# Interface edits in an antibody Fv designed against a bacterial tetratricopeptide repeat protein

Target, a bacterial tetratricopeptide repeat protein: MVSKEDKLKLLVFYKKGLEFYMKREFDKASDYFSKCLEIDPDDGPSKVYLDRCKEYIVTPPPQDWDGVFEMKSK

Starting Fv: VH: EVQLLESGGGLVQPGGSLRLTCATSGFTFSDYSMSWVRQAPGKGLEWVSSYIVSSEFTYYADSVKGRFTISRDNSKSTLSLHMNSLRAEDSALYFCAKAQGPFYSPGPFDSWGQGTLVTVSS VL: DIQMTQSPSTLSASVGDRVTITCRASQSISRYLAWYQQKPGKAPKLLIYTASNLQSGVPSRFSGSGSGTEFTLTISSLQPDDFATYYCQHYYIPRYTFGQGTKVEIK

A model of the two together, with the target as the first chain:
């Protein structure tokens, strides 16, 4: 169970994570999504973005990338 | 070639303070995340704190949060752990550890110092 | 925090034995798991990173496998130098946890 205060802190970190993600600063973005998961380990969106950041650090997306992650499985 | 040397340990009374220092060489210090890990006598490894270079975020184990502060000095290539309000359960050998890859997130610890012993007793 | 549980806690083996140590995470850590070896009075030494990658200078008799929540460290033919304590550790987020350790002793 995540308190209202914790949900608000998570949203701040999540928004900053998205900002860095869209700038292609995936190392910084991953740090912010890691903070989100510290607050709520079950936050699905933060886990998805963290995993994407870890992948993109190794294999960056194309320069014309528009922020949409290619979904290959599930 | 990577060398990590901890210092500043010693005997201290409960409620006391210590500053641990890790002197580093053989790598570009400012590019790597750094951590403190401790081991009580006869016990396992326990992570204490990390400084993450990409964001400059600091992380603390719940057992030390609010009492310990991790910091780094890039000009001297040193990592520090300021320890306040020490308790008997903080008694341990404290290791400095370097993350594996530069700029990349926390990674595993590929280099360790030999540790500095902290003993908290009344 | 993510709990890391190792089994067994202690293992007795002879030189030449195949040794397997298991590590379980309380939630998925993907492949972000490391194995360390530690001998008495010494700092830990990284053996395996990202579940299965052998660190430089580590003998090929060491191997790792797994993803998600279940991981194994295997020593294919135990040598005298391998009697030590082994720890797993996740690094999925920068709140690390170690397993409680597995001591490998001579039989």
């Amino acid at each position: 169970m995540v308190s209202k205060e914790d949900k608000l802190k998570l949203l701040v970190f999540y928004k900053k994570g998205l900002e860095f993600y869209m700038k292609r600063e995936f190392d910084k973005a991953s740090d912010y999504f890691s903070k989100c998961l510290e607050i709520d380990p079950d936050d699905g969106p933060s886990k998805v973005y963290l995993d994407r950041c870890k992948e993109y650090i190794v294999t960056p997306p194309p320069q014309d990338w528009d922020g949409v992650f290619e979904m290959k499985s599930k | 070639e990577v060398q990590l040397l901890e210092s500043g340990g010693g005997l201290v009374q409960p409620g006391g303070s210590l500053r641990l220092t890790c002197a580093t060489s053989g790598f570009t210090f400012s590019d790597y995340s750094m951590s403190w890990v401790r081991q009580a006598p006869g016990k396992g490894l326990e992570w204490v704190s990390s400084y993450i270079v990409s964001s400059e975020f600091t992380y603390y184990a719940d057992s030390v949060k609010g009492r310990f502060t991790i910091s780094r000095d890039n000009s001297k290539s040193t990592l520090s752990l300021h320890m306040n309000s020490l308790r008997a359960e903080d008694s341990a050998l404290y290791f400095c550890a370097k993350a594996q890859g530069p700029f990349y997130s926390p990674g595993p610890f590929d280099s360790w110092g030999q540790g500095t012993l902290v003993t908290v007793s009344s | 925090d993510i709990q890391m549980t190792q089994s067994p806690s202690t293992l007795s083996a002879s030189v030449g034995d195949r040794v397997t140590i298991t590590c379980r995470a309380s939630q998925s850590i993907s492949r972000y798991l490391a194995w360390y070896q530690q001998k008495p009075g010494k700092a830990p030494k990284l053996l395996i990173y990202t579940a299965s990658n052998l660190q430089s200078g580590v003998p090929s008799r060491f191997s790792g496998s797994g993803s998600g929540t279940e991981f194994t460290l295997t020593i294919s033919s135990l040598q005298p130098d391998d009697f030590a304590t082994y720890y797993c550790q996740h690094y999925y987020i920068p709140r690390y946890t170690f397993g409680q350790g597995t001591k490998v002793e001579i039989k």

The site was largely helical and rich in charged residues. Antibody residues carry the prefix H: (heavy) or L: (light) and are numbered sequentially along each chain; unprefixed residues belong to the target. CDR-H2 lay against Asp27, Asp31, Tyr32, Lys35 and Glu38, and CDR-H3 reached Ile57. The light chain met Ser34, Glu38, Leu50, Asp51 and Lys54.

All structures and outcomes described here were computed, and none was measured.

## Mutant 1

H:Ser55 to Ile, L:Tyr32 to Phe and L:Arg95 to Pro gave a large predicted loss of affinity relative to the starting design. H:Ser55 had hydrogen-bonded to Asp31 through both side chain and backbone, L:Tyr32 had rested against Lys54, and L:Arg95 had formed a salt bridge with Glu38. The mutant could not be placed reliably, but losing polar partners for two carboxylates was a plausible cause.

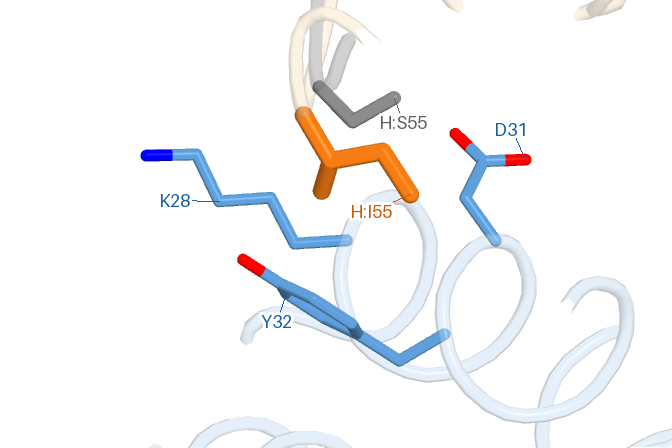
H:Ser55 to Ile near Lys28, Asp31 and Tyr32, with the old side chain gray, the new one orange and target residues blue. In every panel, a dashed line is a polar contact in that particular model; only those that persist from model to model count as bonds in the text.

## Mutant 2

With H:Tyr59 to Asp and L:Tyr92 to Arg, the Fv was predicted to bind far more weakly than the starting design. H:Tyr59 had lain against Lys35 and Glu38. L:Tyr92 had covered Leu50, Asp51 and Lys54, hydrogen-bonding to Asp51 and, through its backbone, to Lys54. No dependable pose emerged. Two aromatic surfaces were gone, and the new aspartate may have been repelled by Glu38.

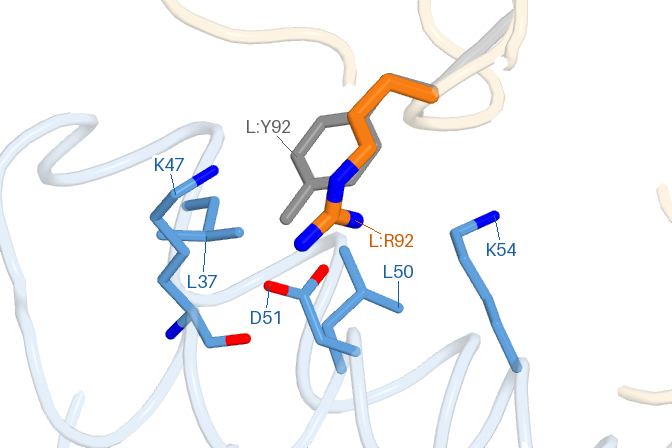
L:Tyr92 to Arg, overlaid on the earlier pose, near Leu50, Asp51 and Lys54.

## Mutant 3

Predicted affinity increased with H:Phe103 to Gly and H:Tyr104 to Lys, and this mutant became the best design so far. In CDR-H3, the phenylalanine had only grazed Asp27, and glycine made no lasting contact. H:Tyr104 had packed against Ile57, whereas lysine lightly touched Asp27. Contacts alone did not explain the gain, though a positive charge near this acidic patch and a more flexible loop may have helped.

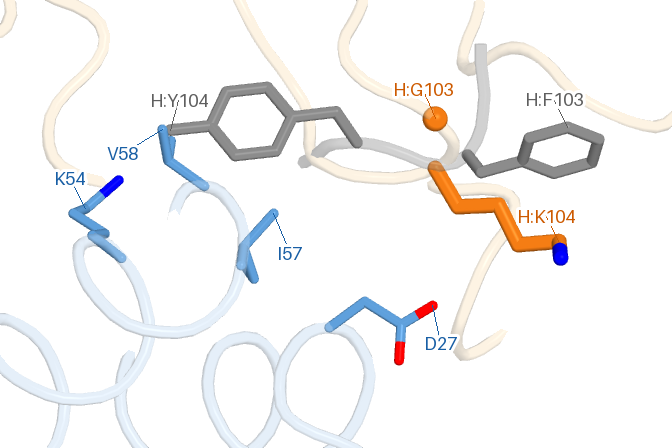
H:Tyr104 to Lys and H:Phe103 to Gly, with Asp27, Lys54, Ile57 and Val58.

## Mutant 4

H:Ser105 to Gly, L:Arg31 to Lys and L:Ile93 to Thr were together expected to enhance affinity over mutant 3, and all were carried forward. Glycine gave up the serine's packing against Ile57 and brushed Asp27 and Asp31. Threonine only skimmed Ser34 and Leu50, where isoleucine had packed against Ser34. Neither L:Arg31 nor its replacement steadily engaged the target.

Nearby, H:Lys104 gained a backbone hydrogen bond to Asp27, and L:Pro94 settled against Ser34. The smaller side chains may have let these neighbours approach.

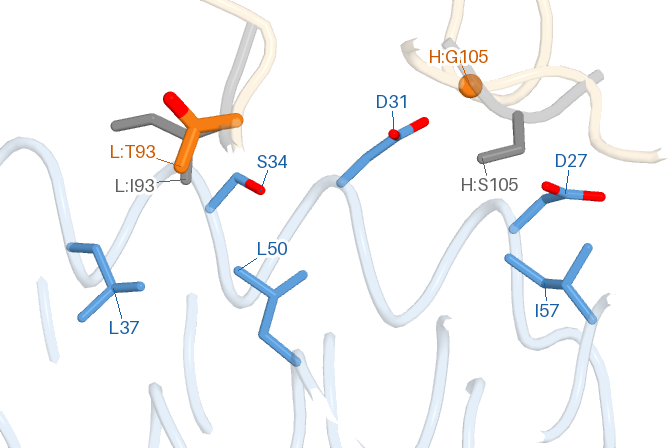
L:Ile93 to Thr and H:Ser105 to Gly, with Asp27, Asp31, Ser34, Leu50 and Ile57.

## Mutant 5

After H:Ser55 to Asn and L:Tyr92 to Ser, computed binding went down sharply from mutant 4, and the binding mode became uncertain. Asparagine, though polar, may have fitted poorly where serine bonded to Asp31. The new light-chain serine kept a hydroxyl but lacked the ring that had spanned Leu50, Asp51 and Lys54.

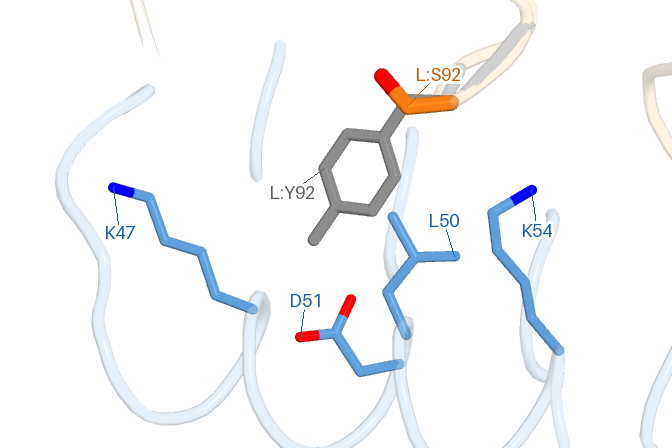
L:Tyr92 to Ser, overlaid on the earlier pose, with Lys47, Leu50, Asp51 and Lys54.

## Mutant 6

L:Tyr32 to Lys and L:Arg95 to Tyr were expected to reduce affinity greatly compared with mutant 4. The original residues had packed against Lys54 and Glu38, respectively, and the new contacts could not be assigned. Electrostatics offered a possible explanation: a positive charge was added beside a lysine and another removed beside a glutamate.

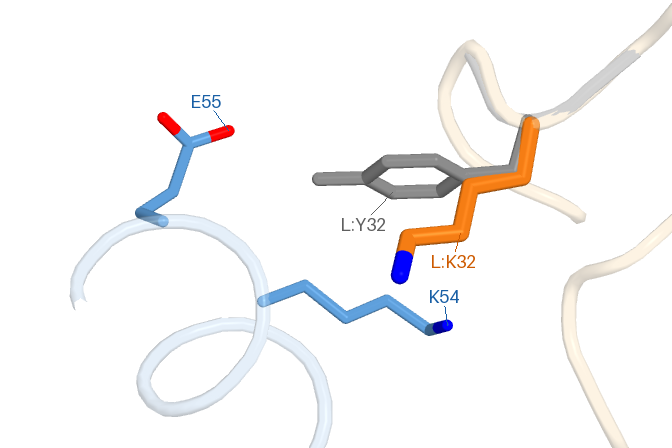
L:Tyr32 to Lys, overlaid on the earlier pose, beside Lys54 and Glu55.

## Mutant 7

Combining H:Ser54 to Asp, H:Gly105 to Ser and L:Tyr32 to Trp produced a large predicted loss against mutant 4. H:Ser54 had hydrogen-bonded to Asp31, whereas aspartate put a negative charge close to both Asp27 and Asp31. The restored H:Ser105 made only glancing contacts.

Tryptophan hydrogen-bonded to Asp51 and extended the packing from Lys54 to Glu55 and Val58, and other light-chain hydrogen bonds appeared. However, H:Lys104 lost its bond to Asp27, and L:Tyr92 lost those to Asp51 and Lys54. Repulsion and these broken bonds probably outweighed the additions.

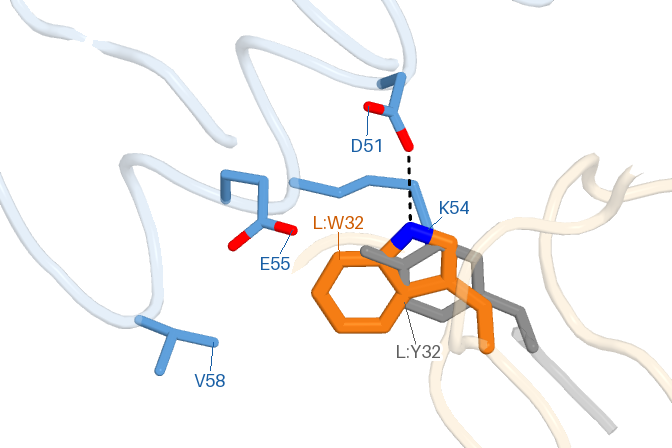
L:Tyr32 to Trp, with Asp51, Lys54, Glu55 and Val58.

## Mutant 8

With H:Ile52 to Val and H:Ser54 to Ile, predicted affinity decreased steeply from mutant 4. Valine packed against Asp31, which H:Ile52 had scarcely reached. H:Ile54 lay against Asp27 and Lys28 but could not keep the serine's hydrogen bond to Asp31. H:Ser55 and H:Lys104 also lost their backbone bonds to Asp31 and Asp27, respectively. New bonds from H:Thr58 and H:Tyr59 apparently did not compensate for disturbing this polar network.

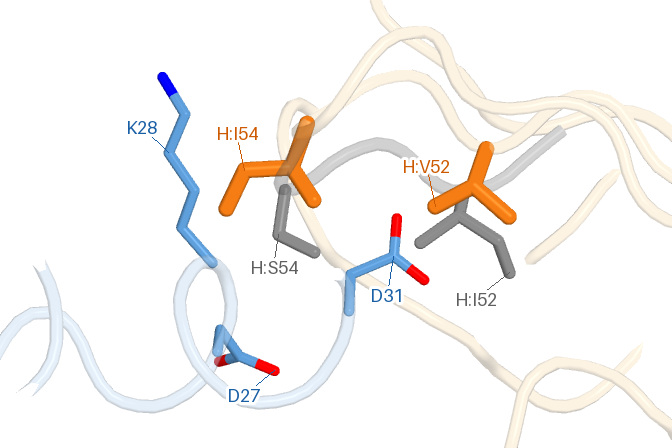
H:Ser54 to Ile and H:Ile52 to Val, beside Asp27, Lys28 and Asp31.

## Mutant 9

The mutant carrying H:Phe57 to Gly and L:Tyr32 to Pro was predicted to bind much more weakly than mutant 4. The phenyl ring had covered the target's Asp31, Tyr32 and Lys35, while glycine held no steady contact. Proline still met Lys54, and L:Tyr91 gained a backbone bond there, but H:Ser55 lost its side-chain bond to Asp31. The ring may therefore have both supplied packing and steadied CDR-H2.

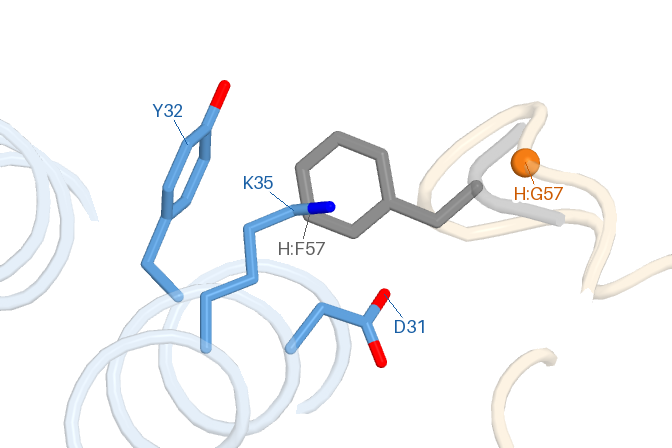
H:Phe57 to Gly, with the target's Asp31, Tyr32 and Lys35.

## Mutant 10

H:Phe57 to Tyr, L:Gln27 to Glu and L:Tyr92 to Gly sent computed binding far below that of mutant 4, leaving no trustworthy pose. The heavy-chain edit kept an aromatic ring, and L:Gln27 had only brushed Pro41. Removing the L:Tyr92 side chain from Leu50, Asp51 and Lys54 seemed the likeliest cause, although it was not tested alone.

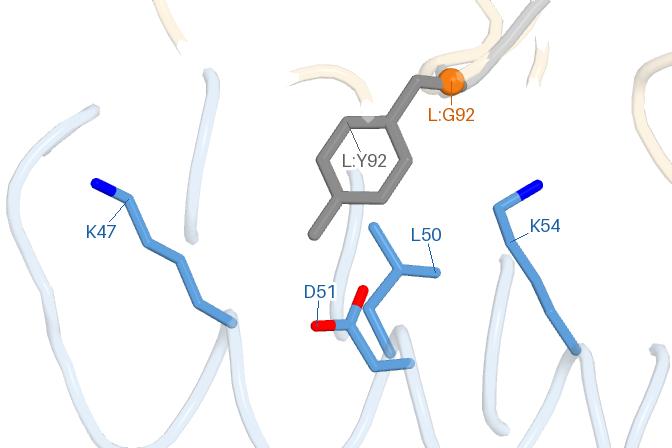
L:Tyr92 to Gly, overlaid on the earlier pose, with Lys47, Leu50, Asp51 and Lys54.

## Mutant 11

L:Tyr92 to Lys and L:Thr93 to Phe brought a large predicted loss relative to mutant 4. The complex could not be modelled with confidence. Lysine might have paired with Asp51, but it lacked the ring and would have sat near Lys47 and Lys54. Phenylalanine may have crowded Ser34 and Leu50, which threonine had touched lightly.

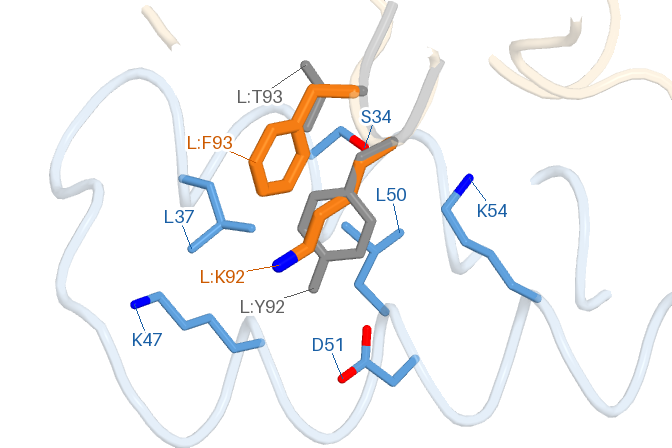
L:Tyr92 to Lys and L:Thr93 to Phe, overlaid on the earlier pose, near Ser34, Lys47, Leu50, Asp51 and Lys54.

## Mutant 12

H:Phe109 to Leu and L:Pro94 to Asn yielded a predicted gain over mutant 4, making this the best design so far. Proline had simply packed against Ser34. Asparagine kept that contact and added a hydrogen bond to Asp31 and a backbone bond to Ser34, consistent with its having donors that proline lacks. L:Tyr91 gained a backbone bond to Lys54, while H:Tyr59 lost its packing against Lys35. Neither H:Phe109 nor leucine steadily contacted the target, but an indirect contribution remained possible.

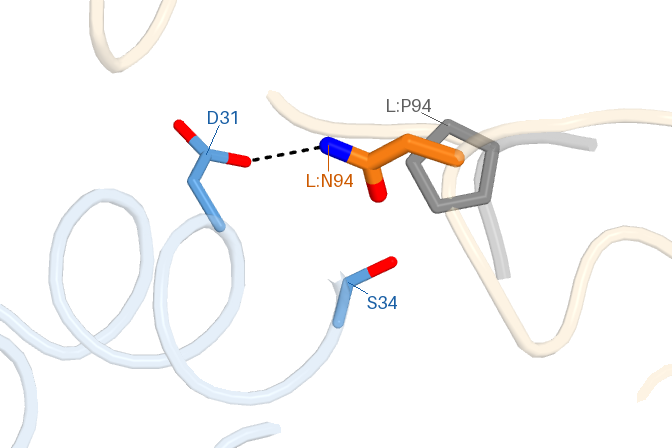
L:Pro94 to Asn, with Asp31 and Ser34.

## Mutant 13

H:Ser55 to Gly and L:Tyr92 to Glu were expected to reduce affinity severely from mutant 12. No reliable placement was found. Glycine removed a hydroxyl that had bonded to Asp31, and glutamate replaced the aromatic partner of Asp51 with a potentially repulsive charge.

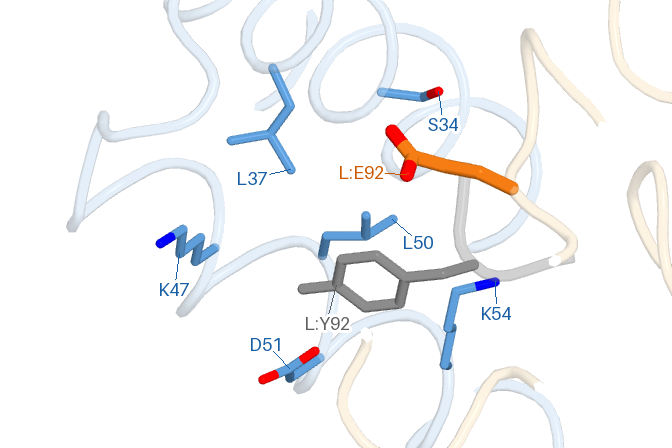
L:Tyr92 to Glu, overlaid on the earlier pose, near Leu50, Asp51 and Lys54.

## Mutant 14

Following H:Ser55 to Lys and L:Arg95 to His, predicted affinity fell far below that of mutant 12, and the pose was unresolved. Lysine complemented Asp31 in charge but was probably too long to reproduce the serine's close hydrogen bonds. Histidine, shorter than arginine and mostly neutral, was likely a poorer partner for Glu38.

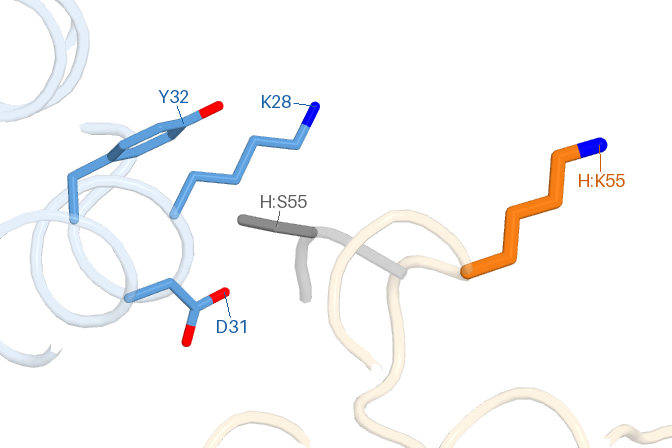
H:Ser55 to Lys, overlaid on the earlier pose, with the target's Lys28, Asp31 and Tyr32.

## Mutant 15

With H:Ser54 to Tyr, L:Tyr32 to Gln and L:Arg95 to Gln, the Fv was predicted to bind far more weakly than mutant 12. Its contacts could not be established. Added bulk beside Asp27 and Asp31, a missing ring at Lys54 and a lost positive charge near Glu38 could each have contributed.

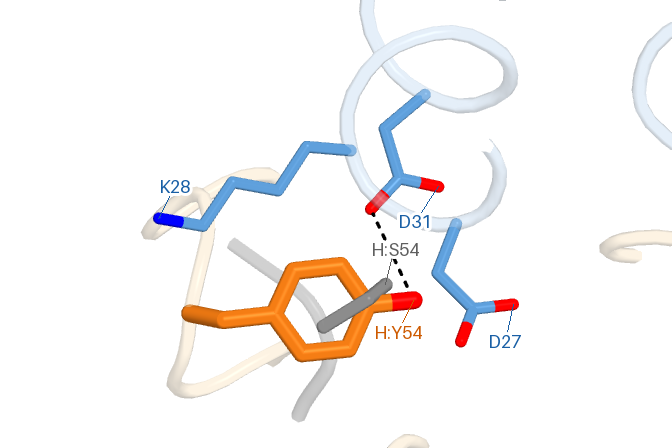
H:Ser54 to Tyr, beside Asp27, Lys28 and Asp31.

## The final design and what the predictions favored

Mutant 12 was the best overall, with a large predicted gain in affinity over the start. It carried H:Phe103 to Gly, H:Tyr104 to Lys, H:Ser105 to Gly, H:Phe109 to Leu, L:Arg31 to Lys, L:Ile93 to Thr and L:Pro94 to Asn.

Final Fv: VH: EVQLLESGGGLVQPGGSLRLTCATSGFTFSDYSMSWVRQAPGKGLEWVSSYIVSSEFTYYADSVKGRFTISRDNSKSTLSLHMNSLRAEDSALYFCAKAQGPGKGPGPLDSWGQGTLVTVSS VL: DIQMTQSPSTLSASVGDRVTITCRASQSISKYLAWYQQKPGKAPKLLIYTASNLQSGVPSRFSGSGSGTEFTLTISSLQPDDFATYYCQHYYTNRYTFGQGTKVEIK

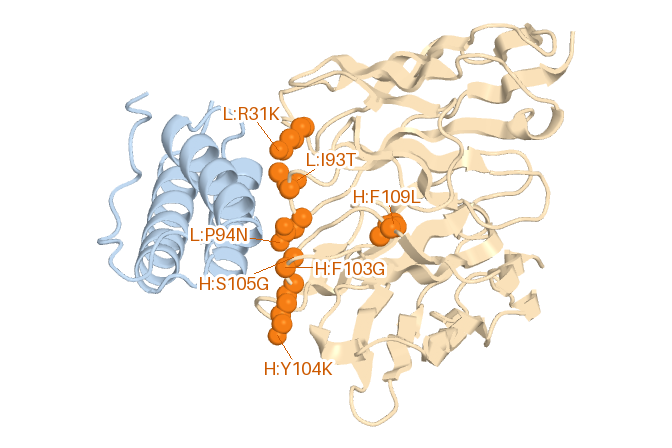
The final complex, with the target pale blue, the binder pale orange and side chains that differ from the start as orange spheres.

Because edits always came in groups, preferences at single positions were inferred. The predictions favored compact hydrogen-bond donors around Asp31, namely H:Ser54, H:Ser55 and L:Asn94, the last also bonding to Ser34. They favored aromatic packing by H:Phe57 over Asp31, Tyr32 and Lys35, by L:Tyr92 across Leu50, Asp51 and Lys54, and by L:Tyr32 against Lys54. The long, basic L:Arg95 suited Glu38. Backbone bonds from H:Lys104 to Asp27 and from L:Tyr91 to Lys54 completed the interface, with the small H:Gly103, H:Gly105 and L:Thr93 perhaps leaving room for the loops to settle.

The predictions disfavored every mutant that replaced H:Ser54, H:Ser55, H:Phe57, L:Tyr32, L:Tyr92 or L:Arg95. They pointed away from placing like charges together, crowding the acidic patch or stripping out well-packed rings, and toward keeping these anchors while adjusting the less engaged CDR3 residues around them.